Scientist: An arginine in a loop of the target, a MurR/RpiR family transcriptional regulator from an unclassified Rhizobium, faces an aspartate on our nanobody.

The target sequence is: MVRAQSRLCAPKDLEAFRQMIATRLLVFPDRSERVARLALDRPEAIAFGTLQSVARECAVANTTVFRAAQAAGFDGFADFRMMFIRHVRSRHKEK

The starting nanobody, numbered sequentially along its chain, is: QVQLVESGGGLVQAGGSLRLSCAASGFTISVWRMEWYRQAPGKEREGLAAISDDGHGTRYADSVKGRFTISRDNAKNTVYLQMNSLKPEDTAVYYCNVLRPGDDDDYETYWGQGTQVTVSA

Predicted structure:
């Protein structure tokens, strides 16, 4: 598998993530869509969450959360979560 | 069953152009994002261009923006990469790729065999 840093469609930040979904460059299957929707609606839930807490909130299996991170172009949940941690930090800094 | 076949590579002088084709069989590309990658000897495979299922979304690596154009012809089940202003640094094997949902929210990735592009000074 190609590493996330080599994949063109691994978004650099939340804005890119939103745009790639809006332009259909990222598309999520039914259950994986729940993870993507949570990430867009409440990025703090990803940034401060765990694989397990995100799965519970979305009512999906842990593997669905992991696979959603891969579908977004990341190696796994930890790399996916880092994008949201950076987002939360940048908004705090702007205040 | 799923197969991607790249073609259109070859030897070209710097400043020249090539158009690569990726013909798909065993599935219909019209519902999938398609991508082009390349790999030079001794380097990691790098993503170059992506196109959404309907063709309206595109994205390019900085190294090829303004020089390469991805497009699709769903009637021919084919994706293209138009490469202009080629440089020796573009010498590589070029691959197309599809990433599609599998069963149970899994994702499957398929690669073609690649087509060689060689750009001489």
């Amino acid at each position: 598998m190609v590493r996330a840093q080599s994949r063109l469609c691994a978004p650099k930040d939340l804005e890119a993530f939103r745009q790639m979904i809006a332009t259909r460059l990222l598309v999520f299957p039914d259950r994986s869509e729940r993870v993507a929707r949570l990430a867009l609606d409440r990025p703090e839930a990803i940034a401060f969450g765990t694989l397990q807490s995100v799965a519970r909130e979305c009512a999906v299996a842990n593997t669905t959360v992991f696979r959603a991170a891969q579908a977004a172009g990341f190696d796994g949940f930890a790399d996916f979560r880092m994008m949201f941690i950076r987002h939360v930090r940048s908004r705090h800094k702007e205040k | 069953q799923v197969q991607l076949v790249e073609s259109g590579g070859g030897l070209v002088q710097a400043g020249g152009s090539l158009r690569l084709s990726c013909a798909a069989s065993g599935f219909t590309i019209s519902v999938w994002r398609m991508e082009w990658y390349r790999q030079a000897p001794g380097k990691e495979r790098e993503g170059l261009a992506a196109i959404s299922d309907d063709g309206h979304g595109t994205r390019y690596a900085d190294s090829v923006k303004g020089r390469f154009t991805i497009s699709r012809d769903n009637a021919k089940n084919t994706v293209y990469l138009q490469m202009n202003s080629l440089k020796p640094e573009d010498t590589a094997v070029y691959y197309c790729n599809v990433l599609r949902p599998g069963d149970d929210d899994d994702y499957e990735t398929y690669w073609g065999q690649g087509t060689q592009v060689t750009v001489s000074a």

Colleague: That is target Arg24, paired with binder Asp53. Nearby, binder Arg33, Ser52 and Arg59 lie against target Leu8, Cys9, Met20 and Leu25. Every structure and binding effect here is computed, not measured.

Scientist: What is predicted for binder Ala50 to Val, in CDR2?

Colleague: Decline. Alanine grazes target Leu8, Cys9 and Leu25. Valine presses against Leu25, but binder Arg59 loses its packing with target Leu8, and binder Asp105 its salt bridge to target Arg31. The extra bulk may displace neighbors.

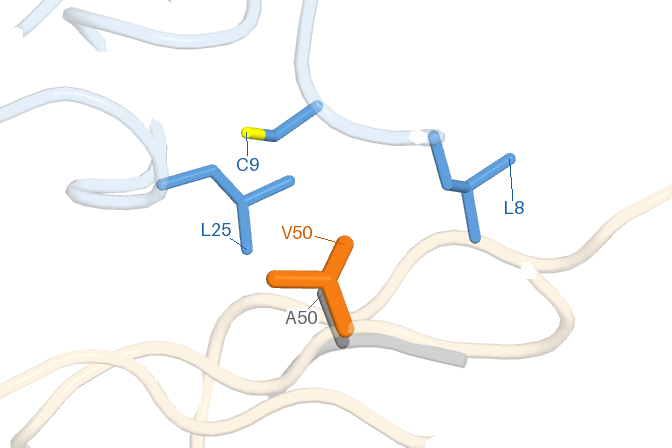
Binder Ala50 to Val beside target Leu8, Cys9 and Leu25, with the old side chain gray, the new orange and the target blue. Each close-up shows one of several predicted models, with close polar atoms joined by dashes; only those that persist from model to model count as bonds in the text.

Scientist: Does Ala50 to Ser compromise predicted binding?

Colleague: Yes, it does. The variant has no reliable placement on the target. A hydroxyl may be poorly suited to those nonpolar surroundings.

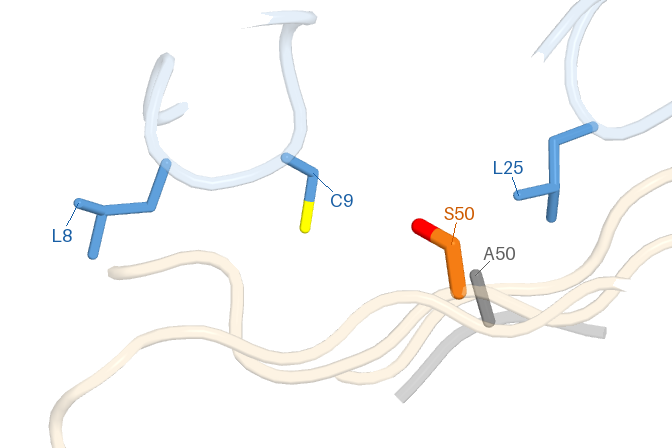
Binder Ala50 to Ser beside target Leu8, Cys9 and Leu25.

Scientist: Should I expect a boost from Asp53 to Ser and Asp54 to Asn in CDR2, with Leu99 to Met in CDR3?

Colleague: No, expect a decline. In the parent sequence, our best so far, Asp53 forms a salt bridge with target Arg24, Asp54 brushes it, and Leu99 brushes target Arg7 and Ala71. The variant's pose is uncertain. Removing two negative charges near an arginine could matter, but the substitutions are confounded.

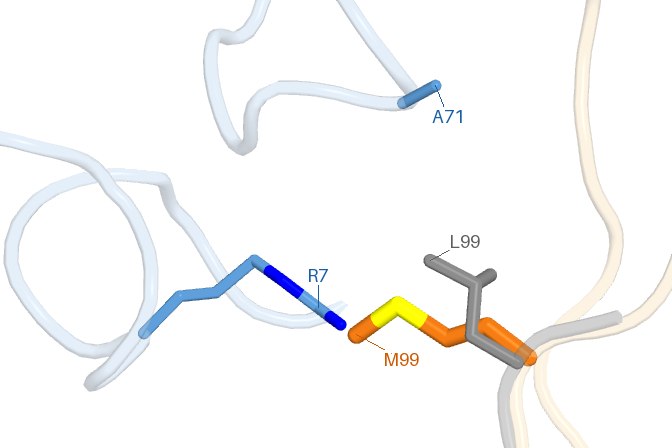
Binder Leu99 to Met with target Arg7 and Ala71, the variant laid onto the earlier pose.

Scientist: What happens with Asp53 to Ser alone?

Colleague: Predicted binding deteriorates sharply, and no dependable pose emerges. Neutral serine cannot replace the salt bridge to target Arg24, which suggests that charge pair anchors CDR2. Why the triple substitution fares less badly is unexplained.

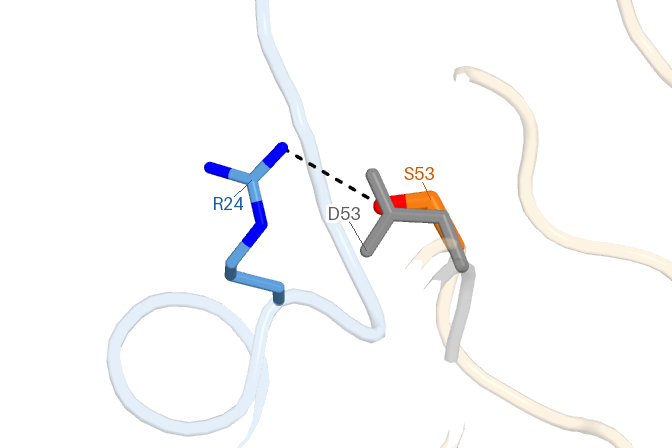
Binder Asp53 to Ser beside target Arg24.

Scientist: Briefly, what is predicted for framework Leu48 to Tyr, CDR2 Ser52 to Asp and CDR3 Tyr107 to Asn together?

Colleague: A steep decline. In the parent, Leu48 skims target Leu8, Ser52 rests against target Arg24 and Leu25, and Tyr107 covers target Pro29 and Ala71. The variant cannot be placed reliably. Losing an aromatic ring or putting charge beside a leucine could hurt, but neither is isolated.

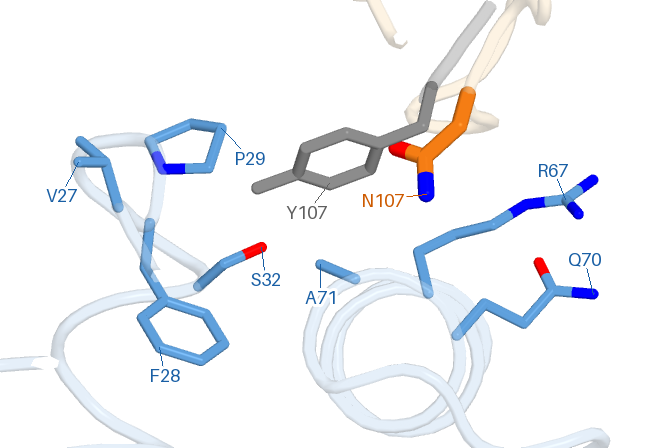
Binder Tyr107 to Asn with target Val27, Pro29, Arg67, Gln70 and Ala71, the variant laid onto the earlier pose.

Scientist: Does Ile51 to Ser, in CDR2, compromise binding?

Colleague: Yes, in the prediction. Isoleucine only grazes target Leu25, yet with serine the pose becomes doubtful. Its hydrophobic bulk may support the loop from within.

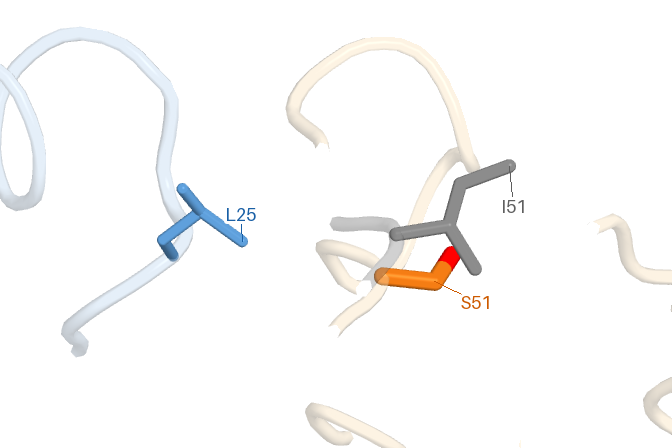
Binder Ile51 to Ser beside target Leu25.

Scientist: Should I expect Asp106 to Glu, in CDR3, to boost binding?

Colleague: No, expect about the same. The salt bridge to target Arg67 fades to a light touch, and binder Trp111 loses contact with target Val2. That bridge seems dispensable, and the parent stays.

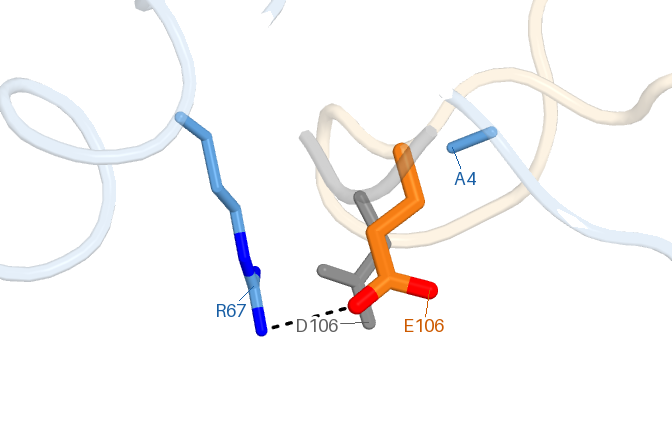
Binder Asp106 to Glu with target Ala4 and Arg67.

Scientist: What happens with framework Leu48 to Arg, plus Glu108 to Asp and Thr109 to Asn in CDR3?

Colleague: Predicted binding improves, and all three are carried forward. Position 48 still just brushes target Leu8, while the other two make no lasting target contact before or after. Binder Arg33 no longer sits near the like-charged target Arg7, which may ease repulsion, although salt bridges from binder Glu35 to target Arg7 and binder Asp105 to target Arg31 also disappear. No single substitution can take the credit.

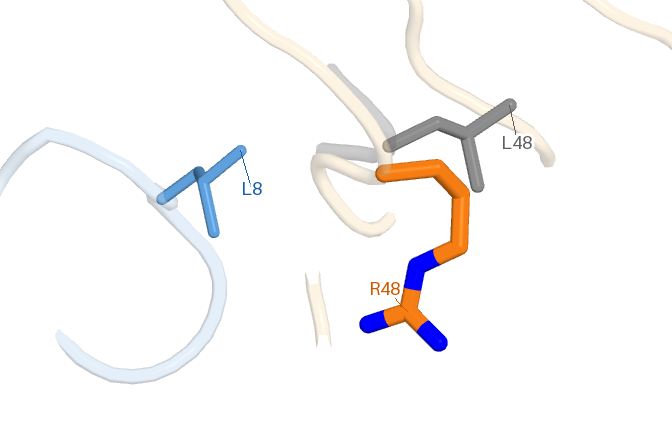
Binder Leu48 to Arg beside target Leu8.

Scientist: What is the forecast for Leu99 to Asn?

Colleague: Improvement. This becomes the parent sequence. Neither side chain holds a steady target contact here, so contacts do not explain the gain.

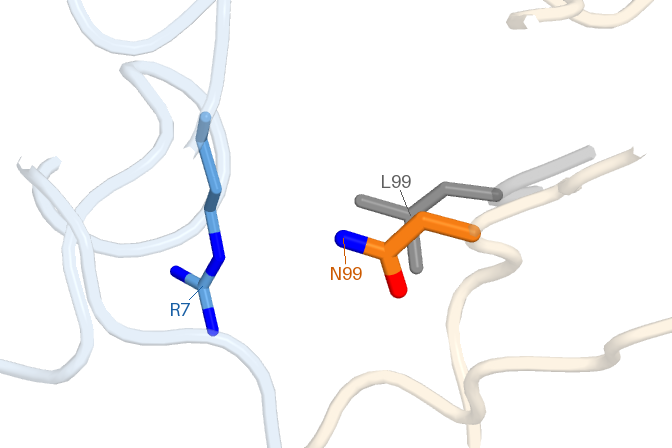
Binder Leu99 to Asn with target Arg7.

Scientist: Does framework Gly47 to Ser compromise predicted binding?

Colleague: Yes, severely. Glycine makes a backbone-to-backbone hydrogen bond with target Ser6. Serine instead leans on target Leu8, the pose shifts, and binder Tyr37 and Trp111 lose target Val2. Even a small side chain seems to obstruct the close approach of the backbones.

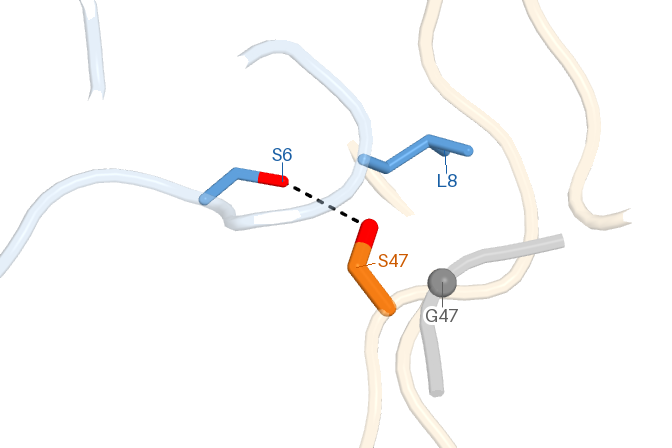
Binder Gly47 to Ser beside target Ser6 and Leu8.

Scientist: Should I expect a boost from Gly47 to Asn?

Colleague: No, expect a large decline. Asparagine lies against target Arg7 and Leu8, but the hydrogen bond to Ser6 is gone. Side-chain packing apparently cannot replace it.

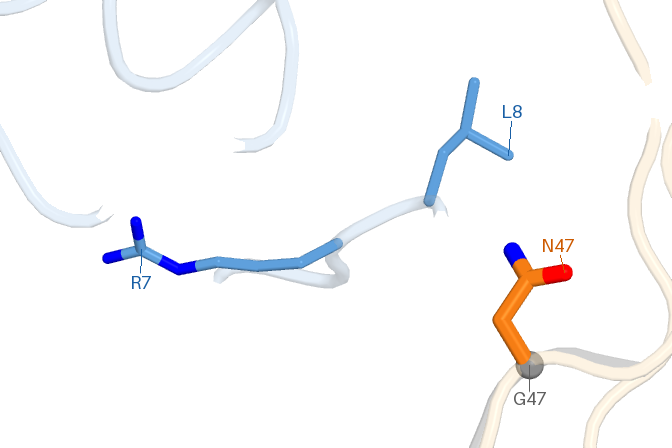
Binder Gly47 to Asn beside target Arg7 and Leu8, the old binder laid onto the new pose.

Scientist: What happens with Asp105 to Tyr, in CDR3?

Colleague: Modelled binding improves, so tyrosine joins the parent sequence. Both residues make only marginal contact with target Arg67, leaving the gain unexplained. Aspartate's earlier salt bridge is already absent in this background.

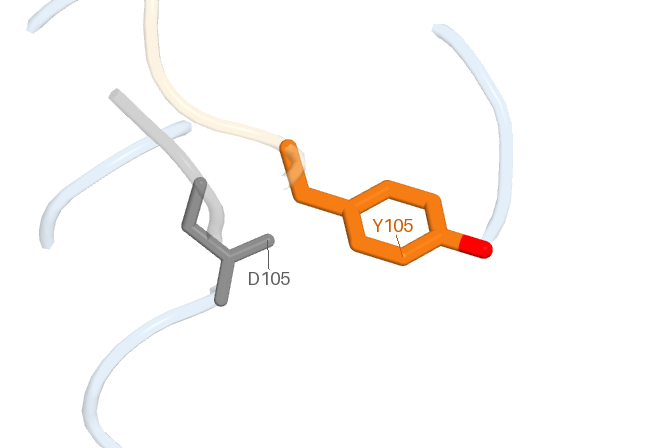
Binder Asp105 to Tyr, the old binder laid onto the new pose, with no target residue close enough to draw.

Scientist: What is predicted for Ala50 to Val in this parent?

Colleague: Decline. Valine turns light touches on target Leu8, Cys9 and Leu25 into firm contacts, but binder Arg33 loses its packing against Leu25. Again, filling this space seems to cost a neighbor.

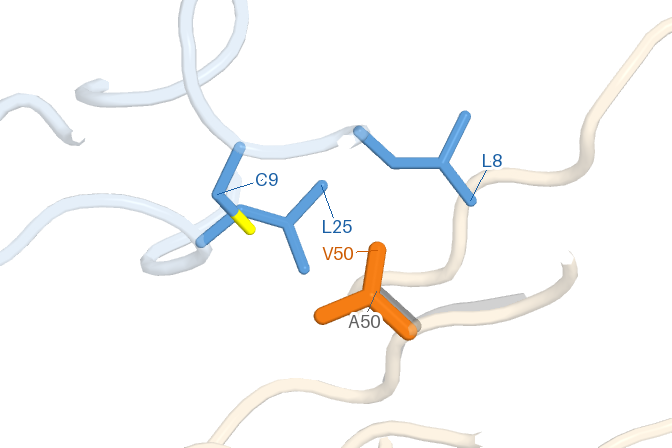
Binder Ala50 to Val beside target Leu8, Cys9 and Leu25.

Scientist: Does framework Ala49 to Tyr compromise predicted binding?

Colleague: Yes, heavily. Alanine just reaches target Leu8, and with tyrosine no trustworthy pose remains. The ring is probably too large for this position.

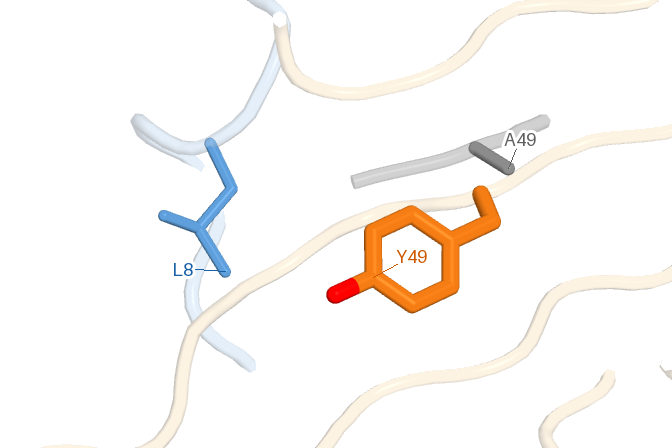
Binder Ala49 to Tyr beside target Leu8.

Scientist: Should I expect Gly47 to Leu to help?

Colleague: No, expect a large drop. Glycine's hydrogen bond to target Ser6 gives way to an uncertain pose. Polar and nonpolar replacements both fare badly, suggesting a need for glycine's small size or backbone flexibility.

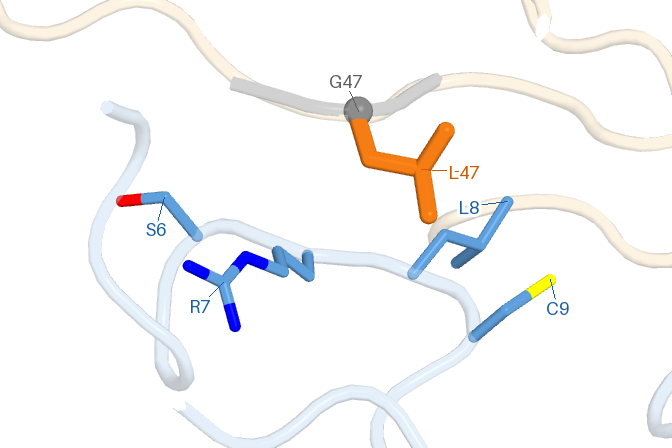
Binder Gly47 to Leu with target Ser6, Arg7, Leu8 and Cys9, the variant laid onto the earlier pose.

Scientist: What happens with Ala50 to Phe?

Colleague: Predicted binding deteriorates greatly, with no settled placement. Target Leu8, Cys9 and Leu25 offer suitable nonpolar chemistry, but apparently room for little more than alanine's methyl group.

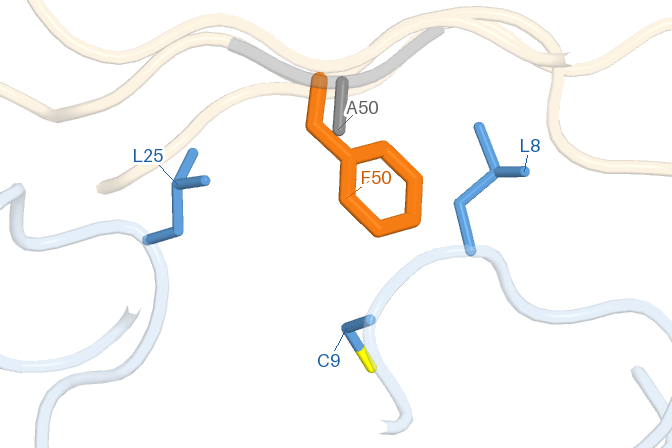
Binder Ala50 to Phe beside target Leu8, Cys9 and Leu25.

Scientist: Briefly, what is predicted for Gly47 to Tyr, Ala49 to Val and Asp54 to Gln together?

Colleague: A steep decline. In this parent, Gly47 bonds to target Ser6, Ala49 skims target Leu8, and Asp54 forms a salt bridge with target Arg24. The variant's pose is unresolved. Replacing glycine might suffice, though added bulk at 49 and lost charge at 54 could contribute.

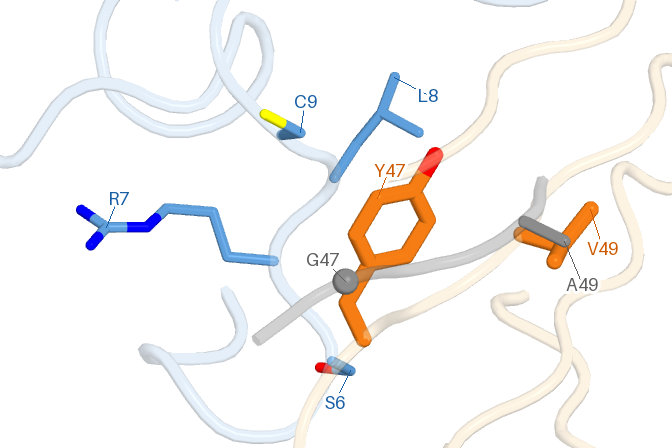
Binder Gly47 to Tyr and Ala49 to Val with target Ser6, Arg7, Leu8 and Cys9.

Scientist: Does Arg48 to Asn compromise predicted binding?

Colleague: Yes, it does. Both only graze target Leu8, so contacts offer no reason. Arginine is favored over asparagine, which does not prove it drives the earlier three-substitution gain.

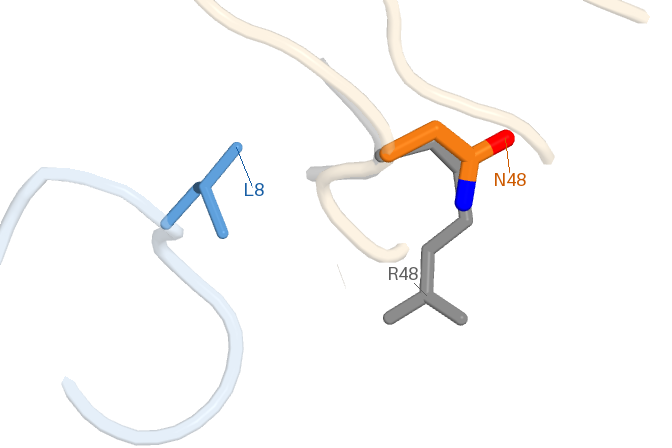
Binder Arg48 to Asn beside target Leu8.

Scientist: Should I expect Asp106 to Thr to boost binding?

Colleague: Yes, a boost is predicted, and threonine is kept. Aspartate here just brushes target Gln70. Threonine lightly touches Phe66 as well, and binder Tyr107 gains a backbone hydrogen bond to Gln70. A neutral, branched residue may let the loop settle against that helix.

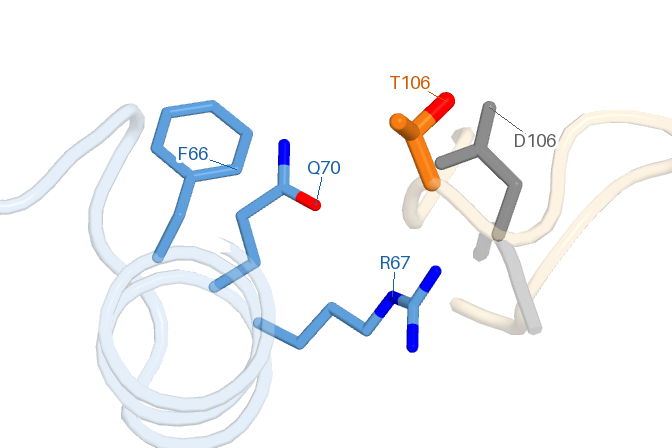
Binder Asp106 to Thr with target Phe66, Arg67 and Gln70.

Scientist: Which design is best overall?

Colleague: That last variant, carrying Arg48, Asn99, Tyr105, Thr106, Asp108 and Asn109. Its modelled interface is confident, and it is predicted to bind far better than the start.

Its sequence is: QVQLVESGGGLVQAGGSLRLSCAASGFTISVWRMEWYRQAPGKEREGRAAISDDGHGTRYADSVKGRFTISRDNAKNTVYLQMNSLKPEDTAVYYCNVNRPGDDYTYDNYWGQGTQVTVSA

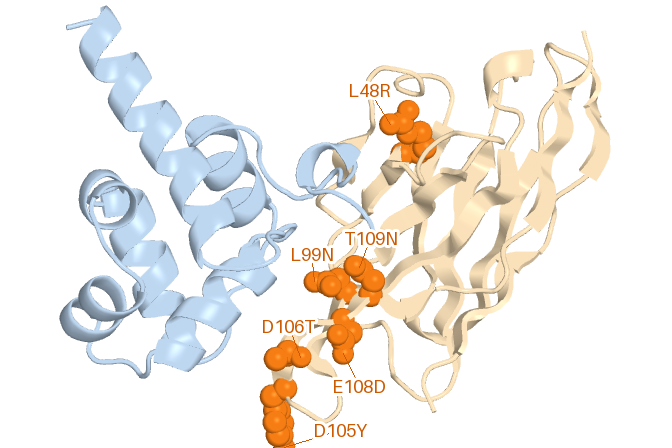
The final complex, target pale blue and binder pale orange, with side chains that differ from the start as orange spheres.

Scientist: So what does this target want from a binder?

Colleague: The predictions favor glycine at binder position 47 for the backbone bond to target Ser6, aspartate at 53 opposite target Arg24, and alanine at 50 beside target Leu8, Cys9 and Leu25. Binder Arg33, Ser52 and Arg59 surround that patch, with the arginines bonding to the target backbone. Binder Tyr37 and Trp111 cover target Val2, binder Glu44 pairs with target Arg3, and binder Tyr107 meets target Gln70 and Ala71, though none of these supporting residues is varied alone.

The predictions also favor keeping Ile51 and Arg48, and having neutral Asn99, Tyr105 and Thr106 in CDR3, whose starting salt bridges appear expendable. They disfavor a side chain at 47, a large ring at 49, extra bulk or a hydroxyl at 50, and losing the negative charge at 53.